Client: My target is 6-O-methylguanine DNA methyltransferase from Corallococcus: MPPKKPAEPLPFSENVMRQVRTIPRGQVRSYAQVALYAGRPGAARGVGRELKHLPGQATQVPWWRVIRSDGTLAPPVAHEQAKRLRAEGVTVNQRGQVFRVALDKARDD

The starting binder is an antibody Fv: VH: QVQLVQSGAEVKKPGASVKVSCKAFGYTFTRSSSHWVRQAPGQGLEWVGWILNPVDITRYAQKFQGRVTMTRDTSISTAYMELSRLRSDDTAVYYCARLPFSIIRRREDYWGQGTMVTVSS VL: DIQMTQSPSSVSASVGDRVTIACQASQSIGKSLNWYQQRPGKAPQLLIYKGFKLRSGVPSRFSGSGSGTDFTLTINSLQPEDFATYYCQQGFEFPLTFGGGTKLEIK

Backbone model:
């Protein structure tokens, strides 16, 4: 069987999913880092939109490993996201309504 | 203080290759990326490509694909751009830079002094 | 690739004038637009990032506006040091691309 030919450049949505799938258990990436690796460094909000639609489409994409660049979790999903991250050994602190992962400053351009 | 220091000017013949270095000072090289931008005499700015310094991931402008290789040595905080099969229209000043992407935290740009590469027979 | 079109390519103006420079992207880039100033013989230097945010140390007479495809750099009350070339640059998607530049010359 001949090897599958690499596809032409994938749509942004597919590149986002591919990049998120590569995040190992117990690690996190920012929306901006995912956008950068997916080839659109200016599209961090677009990453958020793509991942927001996941619950009805794909269950193998570890969306909970993607956080805001300041380390905070997005409010609508913060409780579920913190639960999943803690189950992976990630420390998530809560102060009031804000959940935060301890991480180095995101400094990728 | 942040500084990018590039290697010196080069004069090359058509068909040769050039490798320009860019040593970074004053910031954490492995938490950044390096851009290469060129400017032919009297012309505008042209993005050549980019390398993610901690992980050897590169992106190149289409016109340079196949002729440019960007690398880095994280142990000495230095980025490199090599351009092969030089031709006269590659004559330009080549800048390395740390440029802002449109992310909320991007605050500063830093540029090397430029390296003049002259390609002539 | 996203093409960036700058206009005008050059403009003559006097000290004290107000100048506007336009930049248009071939597709939406949100607010992922930077403006650079380049004085003769020098490397470019960031003026404005994210469409409207001033780099530290840039005088308030510089301002940027726009989102999507249409962006404007405005220089109020030109000073002698403002006579330079200005470039827009989209940072939305690879490959990054610059506008063709606008040369601001003293009248």

Where does it sit?

Consultant: Its loops cover the target's helical L36 and Y37, the G39–A43 loop and the acidic tail ending at D109. Every structure and binding effect here is a computed prediction, with no measurement behind it. Binder residues carry VH or VL, numbered sequentially along each chain; the rest are the target's. Each trial starts from the parent, the best design so far.

Client: VH F101, in CDR-H3, rests against target L36, P41 and D109. Would you expect VH F101H to destabilise the complex?

Consultant: No, predicted stability is about the same, and the parent stays. Histidine loses D109 but still covers L36 and P41, so a smaller ring seems sufficient.

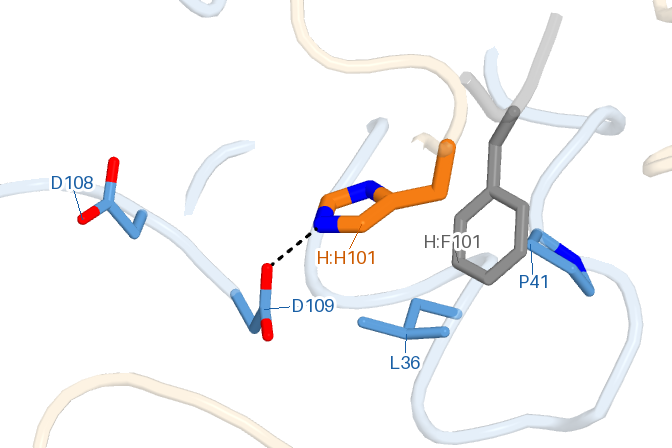
VH F101H beside target L36, P41, D108 and D109, with the old side chain gray, the new one orange and the target blue. Throughout, dashed lines are the polar contacts of just the one model drawn; the text counts only contacts that most of the models share.

Client: VL F92, in CDR-L3, lies against target G42 and A43, with a backbone hydrogen bond to G42. VL F92D: keep or toss?

Consultant: Toss; predicted binding is far worse. No reliable pose emerges, but a short, charged side chain probably covers this loop poorly.

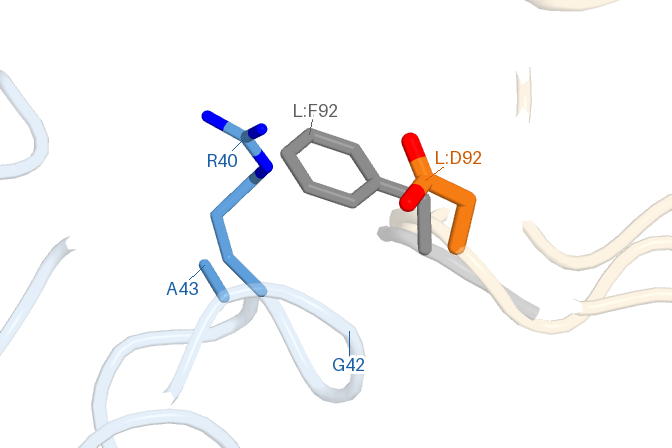
VL F92D beside target R40, G42 and A43.

Client: VH R59, in CDR-H2, hydrogen-bonds to target Y37's backbone, and VL E93 salt-bridges target R40. Would VH R59L/VL E93L lose grip?

Consultant: Yes, its predicted grip loosens greatly, leaving the pose uncertain. Leucine's side chain can make neither polar interaction, though either swap could be responsible.

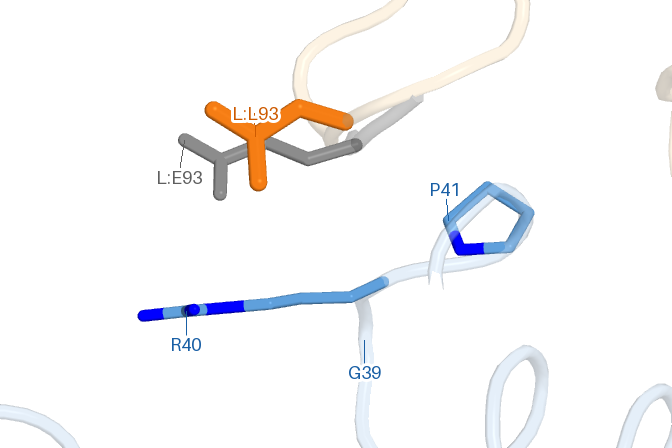
VL E93L beside target G39, R40 and P41.

Client: VH V55, in CDR-H2, has no lasting target contact. Does VH V55F make a better or worse binder?

Consultant: A better one, as modelled, and it becomes the parent. The ring reaches target P2, P3 and R107, plausibly spanning a gap that valine cannot. VH I57 gains P3 and K5, and VH R31 a backbone bond with D108, while VH R59 loses its bond to Y37.

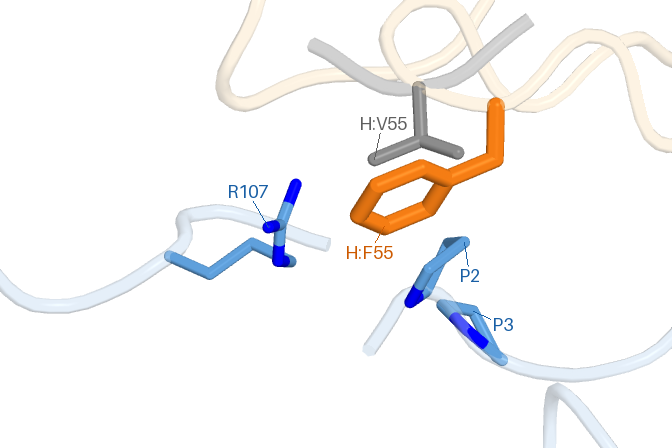
VH V55F beside target P2, P3 and R107.

Client: VH L52, in CDR-H2, leans on target Y37. Would VH L52H bind more weakly than the parent, or more strongly?

Consultant: Probably neither; the predictions are roughly equal, so leucine stays. Histidine keeps Y37, which may suffice. VH I57 also gains Y37, while contacts with R107 and D108 drop away.

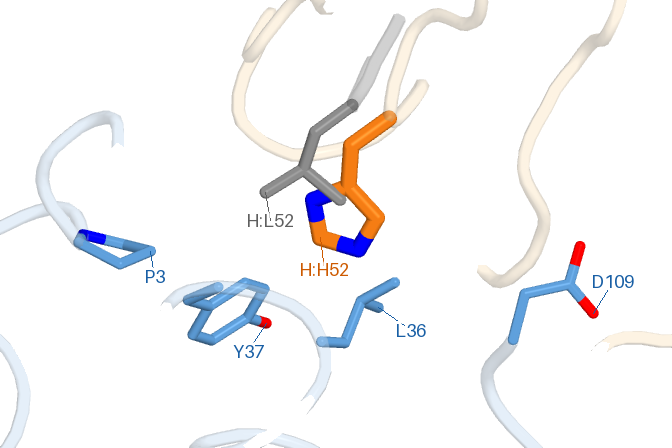
VH L52H beside target P3, L36, Y37 and D109.

Client: VH S33, in CDR-H1, hydrogen-bonds to target D109, which VH I103 in CDR-H3 also touches. Would VH S33R/I103A destabilise the complex?

Consultant: Yes, severe destabilisation is predicted, with no dependable pose. Arginine may crowd D109 despite its complementary charge, or alanine may remove useful packing; this trial cannot separate them.

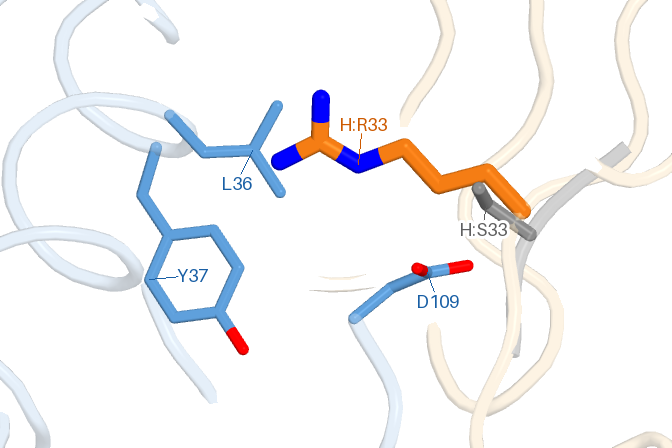
VH S33R overlaid on the parent's pose, beside target L36, Y37 and D109.

Client: Back to VL F92, on target G42 and A43. Keep or toss VL F92E?

Consultant: Toss; computed binding worsens sharply, and the binder cannot be placed reliably. Though longer than aspartate, glutamate presumably still lacks the ring's nonpolar surface.

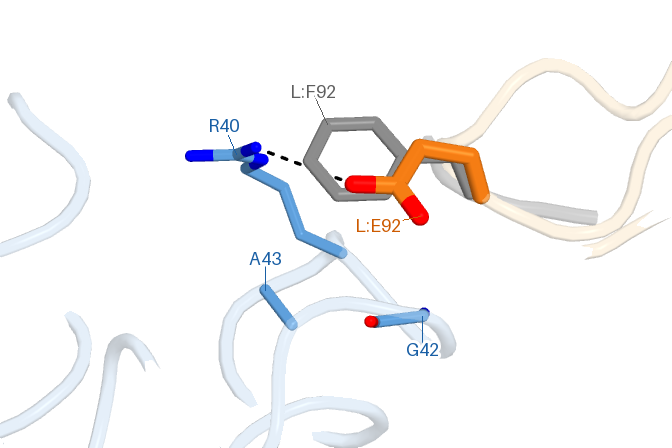
VL F92E beside target R40, G42 and A43.

Client: VH F55 contacts target P2, P3 and R107, while VL S32, in CDR-L1, grazes G42. Would VH F55T/VL S32G lose grip?

Consultant: Yes, the modelled grip loosens, so the parent stands. Neither new residue holds a target contact. VH I57 loses P3 and K5, and VH R59 trades P6 for its earlier Y37 bond. Losing the ring is a plausible cause, but the glycine may contribute.

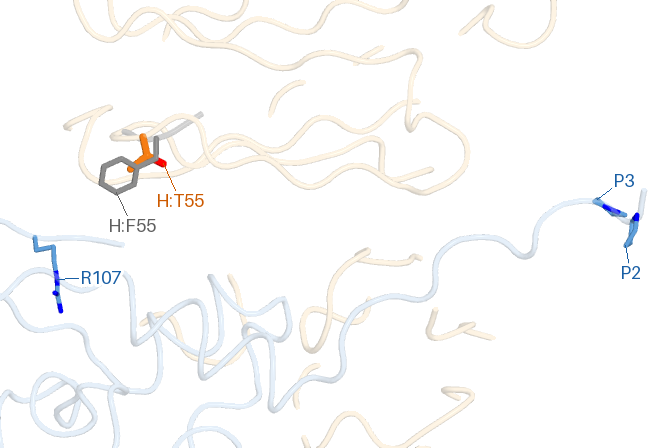
VH F55T beside target P2, P3 and R107.

Client: VH I103 sits against target D109. Does VH I103E make the binder better or worse?

Consultant: Better, by prediction, and this is the new parent. Glutamate lies against G42 and A44 instead, while VH R106 loses its packing against D108. An acid may suit the start of the helix at A44, where backbone amides favor negative charge, though the model shows only packing.

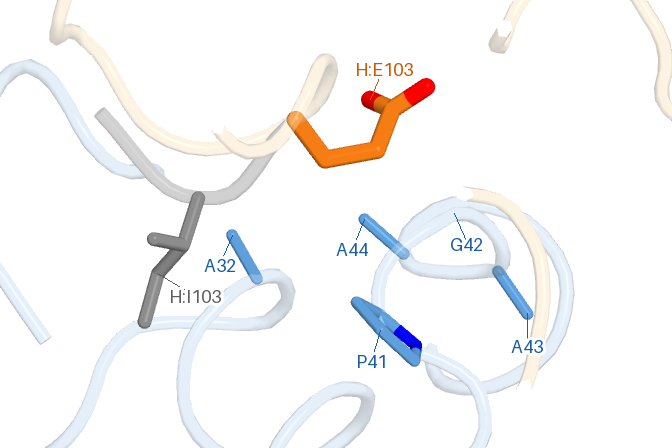
VH I103E beside target A32, P41, G42, A43 and A44, with the old binder overlaid on the new pose.

Client: VH L52 now touches both target Y37 and D109. Would VH L52H bind more weakly or more strongly here?

Consultant: Probably neither; predicted binding is level, and the parent stays. Histidine retains Y37 and replaces packing against D109 with a hydrogen bond to its backbone, apparently an even trade.

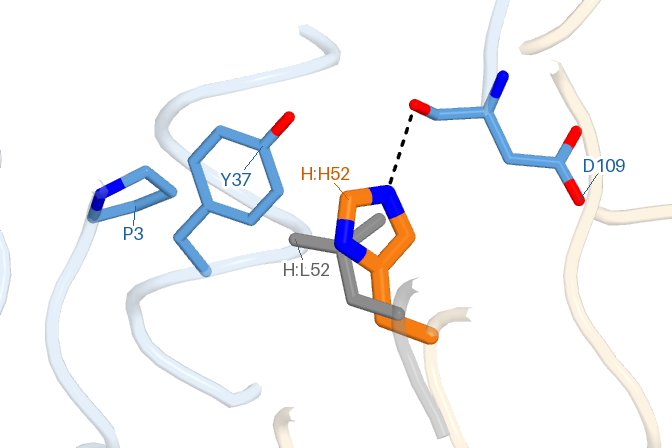
VH L52H beside target P3, Y37 and D109.

Client: VH R105, in CDR-H3, brushes target S69, and VL F92 covers G42 and A43. Would you expect VH R105Y/VL F92G to destabilise the complex?

Consultant: Yes, it is predicted to be far less stable, with no trustworthy pose. Removing the VL ring would fit the earlier losses there, but the tyrosine's share is unknown.

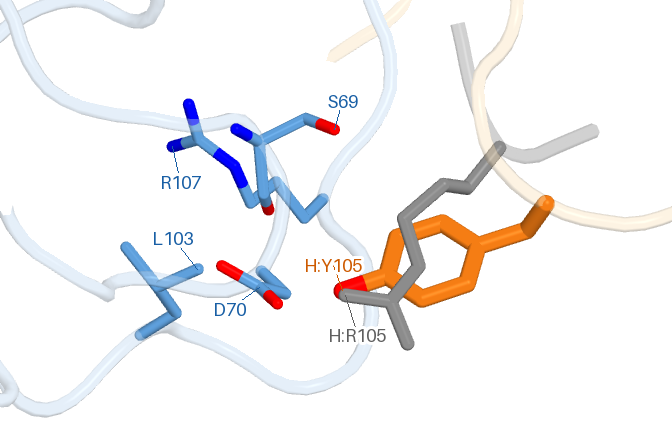
VH R105Y overlaid on the parent's pose, beside target S69, D70, L103 and R107.

Client: And VL F92Q alone, replacing that ring on G42 and A43: keep or toss?

Consultant: Toss; expected binding falls steeply. Glutamine keeps the backbone bond and contact with G42 but loses A43, and VH E103 shifts from G42 to A32. Since glutamine is neutral, the missing ring explains this position better than charge alone.

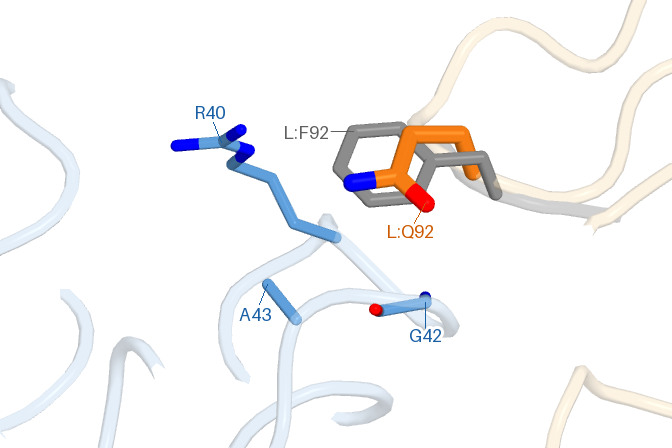
VL F92Q beside target R40, G42 and A43.

Client: VH F55 currently rests on target P2 and P3. Would VH F55L lose grip?

Consultant: No, its predicted grip is much the same; phenylalanine stays. Leucine settles against Y37 instead, suggesting that a sizeable hydrophobic side chain can use either patch.

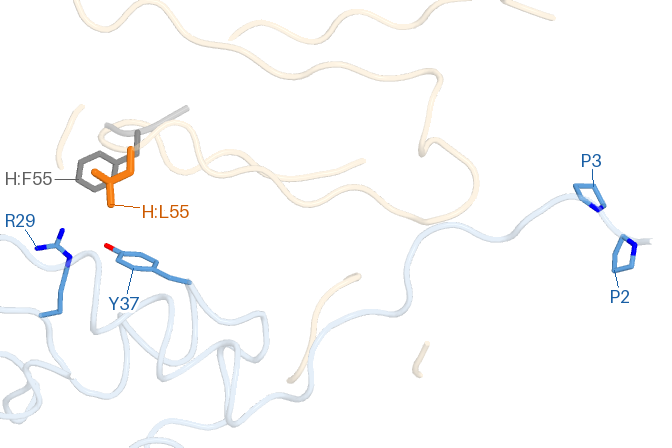
VH F55L beside target P2, P3, R29 and Y37.

Client: VH T28, in CDR-H1, skims target A106, and VH R106, in CDR-H3, salt-bridges D109. Is VH T28N/R106Y a better or worse binder?

Consultant: Neither; it is predicted to be comparable and is not carried forward. Asparagine makes no lasting contact, tyrosine touches and hydrogen-bonds to D109, and VH E103 gains A32. These contacts may offset the lost salt bridge.

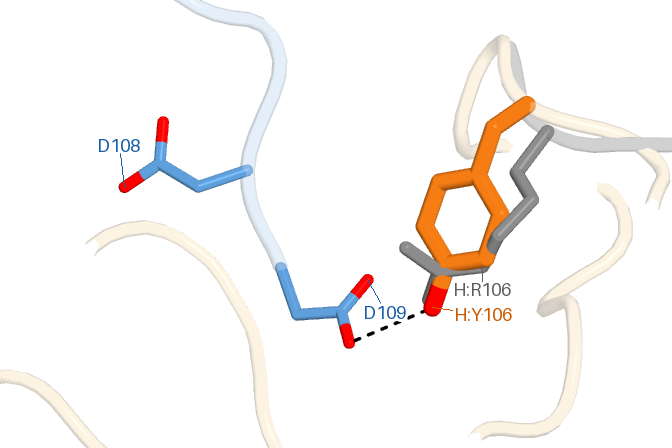
VH R106Y beside target D108 and D109.

Client: VH S33 touches target D109 and hydrogen-bonds to it through both backbone and side chain. Would VH S33G bind more weakly or more strongly?

Consultant: Probably neither; computed binding is about equal, so serine stays. Glycine keeps the backbone bond, and VH I104 picks up target Q33. The hydroxyl looks dispensable, at least when the residue remains small.

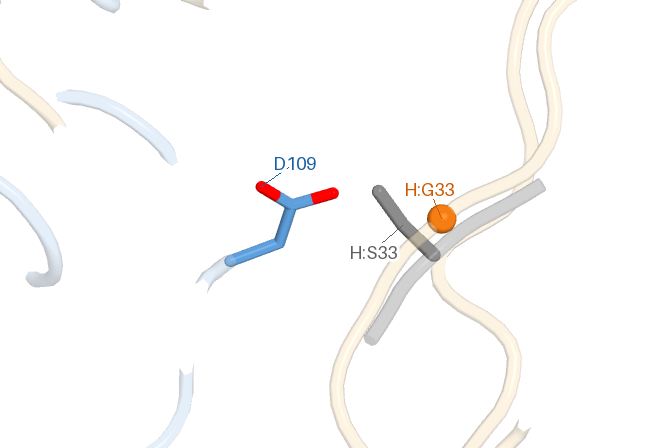
VH S33G beside target D109.

Client: VH R31, in CDR-H1, salt-bridges target D104, touches A106 and shares a backbone bond with D109. VH I57, in CDR-H2, contacts P3 and K5. Would VH R31K/I57L destabilise the complex?

Consultant: No, the complex is predicted to be stabilised, and both swaps enter the parent. Lysine keeps arginine's contacts, adding R107 and a backbone bond with D108. Leucine keeps K5 and exchanges P3 for Y37, while VH R106 regains packing against D108. A closer fit at either spot could explain the gain.

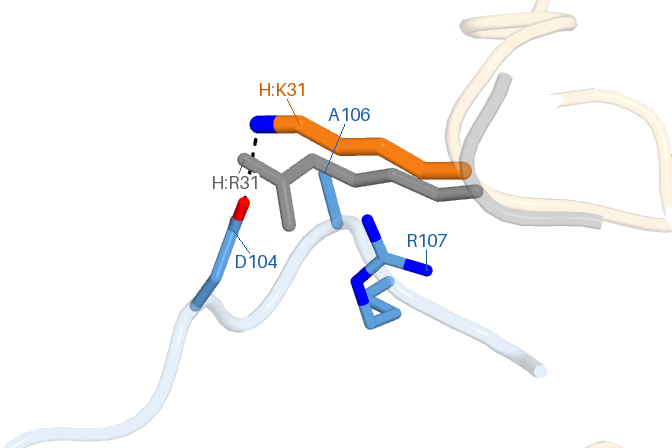
VH R31K beside target D104, A106 and R107.

Client: In this parent, VH L52 still touches target Y37 and D109. VH L52H: keep or toss?

Consultant: Toss; here predicted binding worsens. Histidine touches and hydrogen-bonds to Y37, but VH S33 loses a bond to D109, VH E103 loses A44 and VH I104 loses D108. Perhaps, with VH L57 also against Y37, histidine no longer fits without disturbing other contacts.

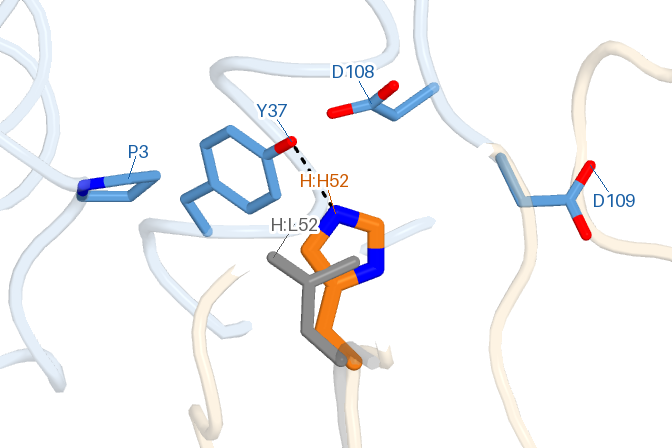
VH L52H beside target P3, Y37, D108 and D109.

Client: VH K31 salt-bridges target D104, touches A106 and R107, and has backbone bonds with D108 and D109. Would VH K31R lose grip?

Consultant: No, the modelled grip is about unchanged, and lysine stays. Arginine keeps only the D104 and D109 interactions, and VH R59 loses a salt bridge to target E8. Either base seems adequate, which points to VH I57L as the likelier source of the paired gain.

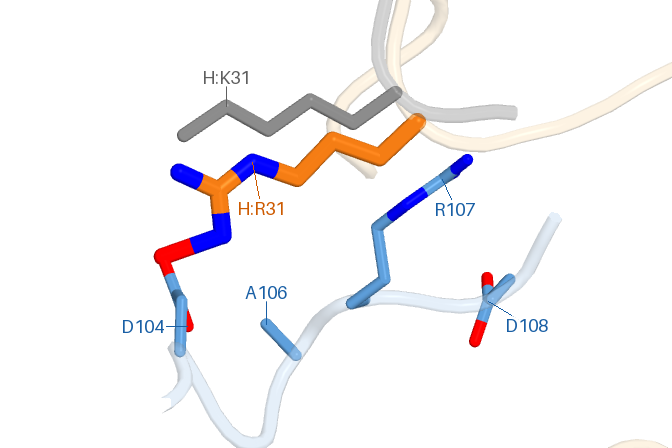
VH K31R beside target D104, A106, R107 and D108.

Client: Which design comes out best overall?

Consultant: VH R31K/V55F/I57L/I103E, with VL unchanged. It has a confidently modelled interface and is predicted to bind far better than the start: VH: QVQLVQSGAEVKKPGASVKVSCKAFGYTFTKSSSHWVRQAPGQGLEWVGWILNPFDLTRYAQKFQGRVTMTRDTSISTAYMELSRLRSDDTAVYYCARLPFSEIRRREDYWGQGTMVTVSS VL: DIQMTQSPSSVSASVGDRVTIACQASQSIGKSLNWYQQRPGKAPQLLIYKGFKLRSGVPSRFSGSGSGTDFTLTINSLQPEDFATYYCQQGFEFPLTFGGGTKLEIK

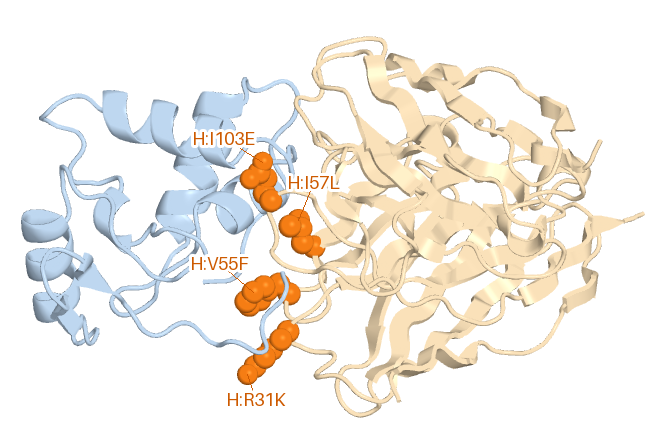
The whole final complex, with the target pale blue, the binder pale orange and side chains that differ from the start as orange spheres.

Client: So what does this target want from a binder?

Consultant: At its G39–A43 loop, the predictions favor backbone hydrogen bonds supported by aromatic packing, most clearly from VL F92. VL E93 pairs with R40, and VL F94 and VH W50 cover L36, though none of those three is varied alone. Nearby, VH 101 accepts phenylalanine or histidine, and VH 103 prefers glutamate to isoleucine.

Around the target's N-terminus and Y37, they favor hydrophobic side chains: leucine at VH 52 and probably VH 57, and phenylalanine or leucine at VH 55. The acidic tail pairs with bases at VH 31, VH 98 and VH 106, although tyrosine appears tolerated at the last, and it suits a small residue at VH 33.

They argue against removing the VL F92 ring, shrinking VH 55 to valine's size, or putting histidine at VH 52 in the final design. Also avoid VH R59L/VL E93L and VH S33R/I103A, both predicted to bind far worse as pairs.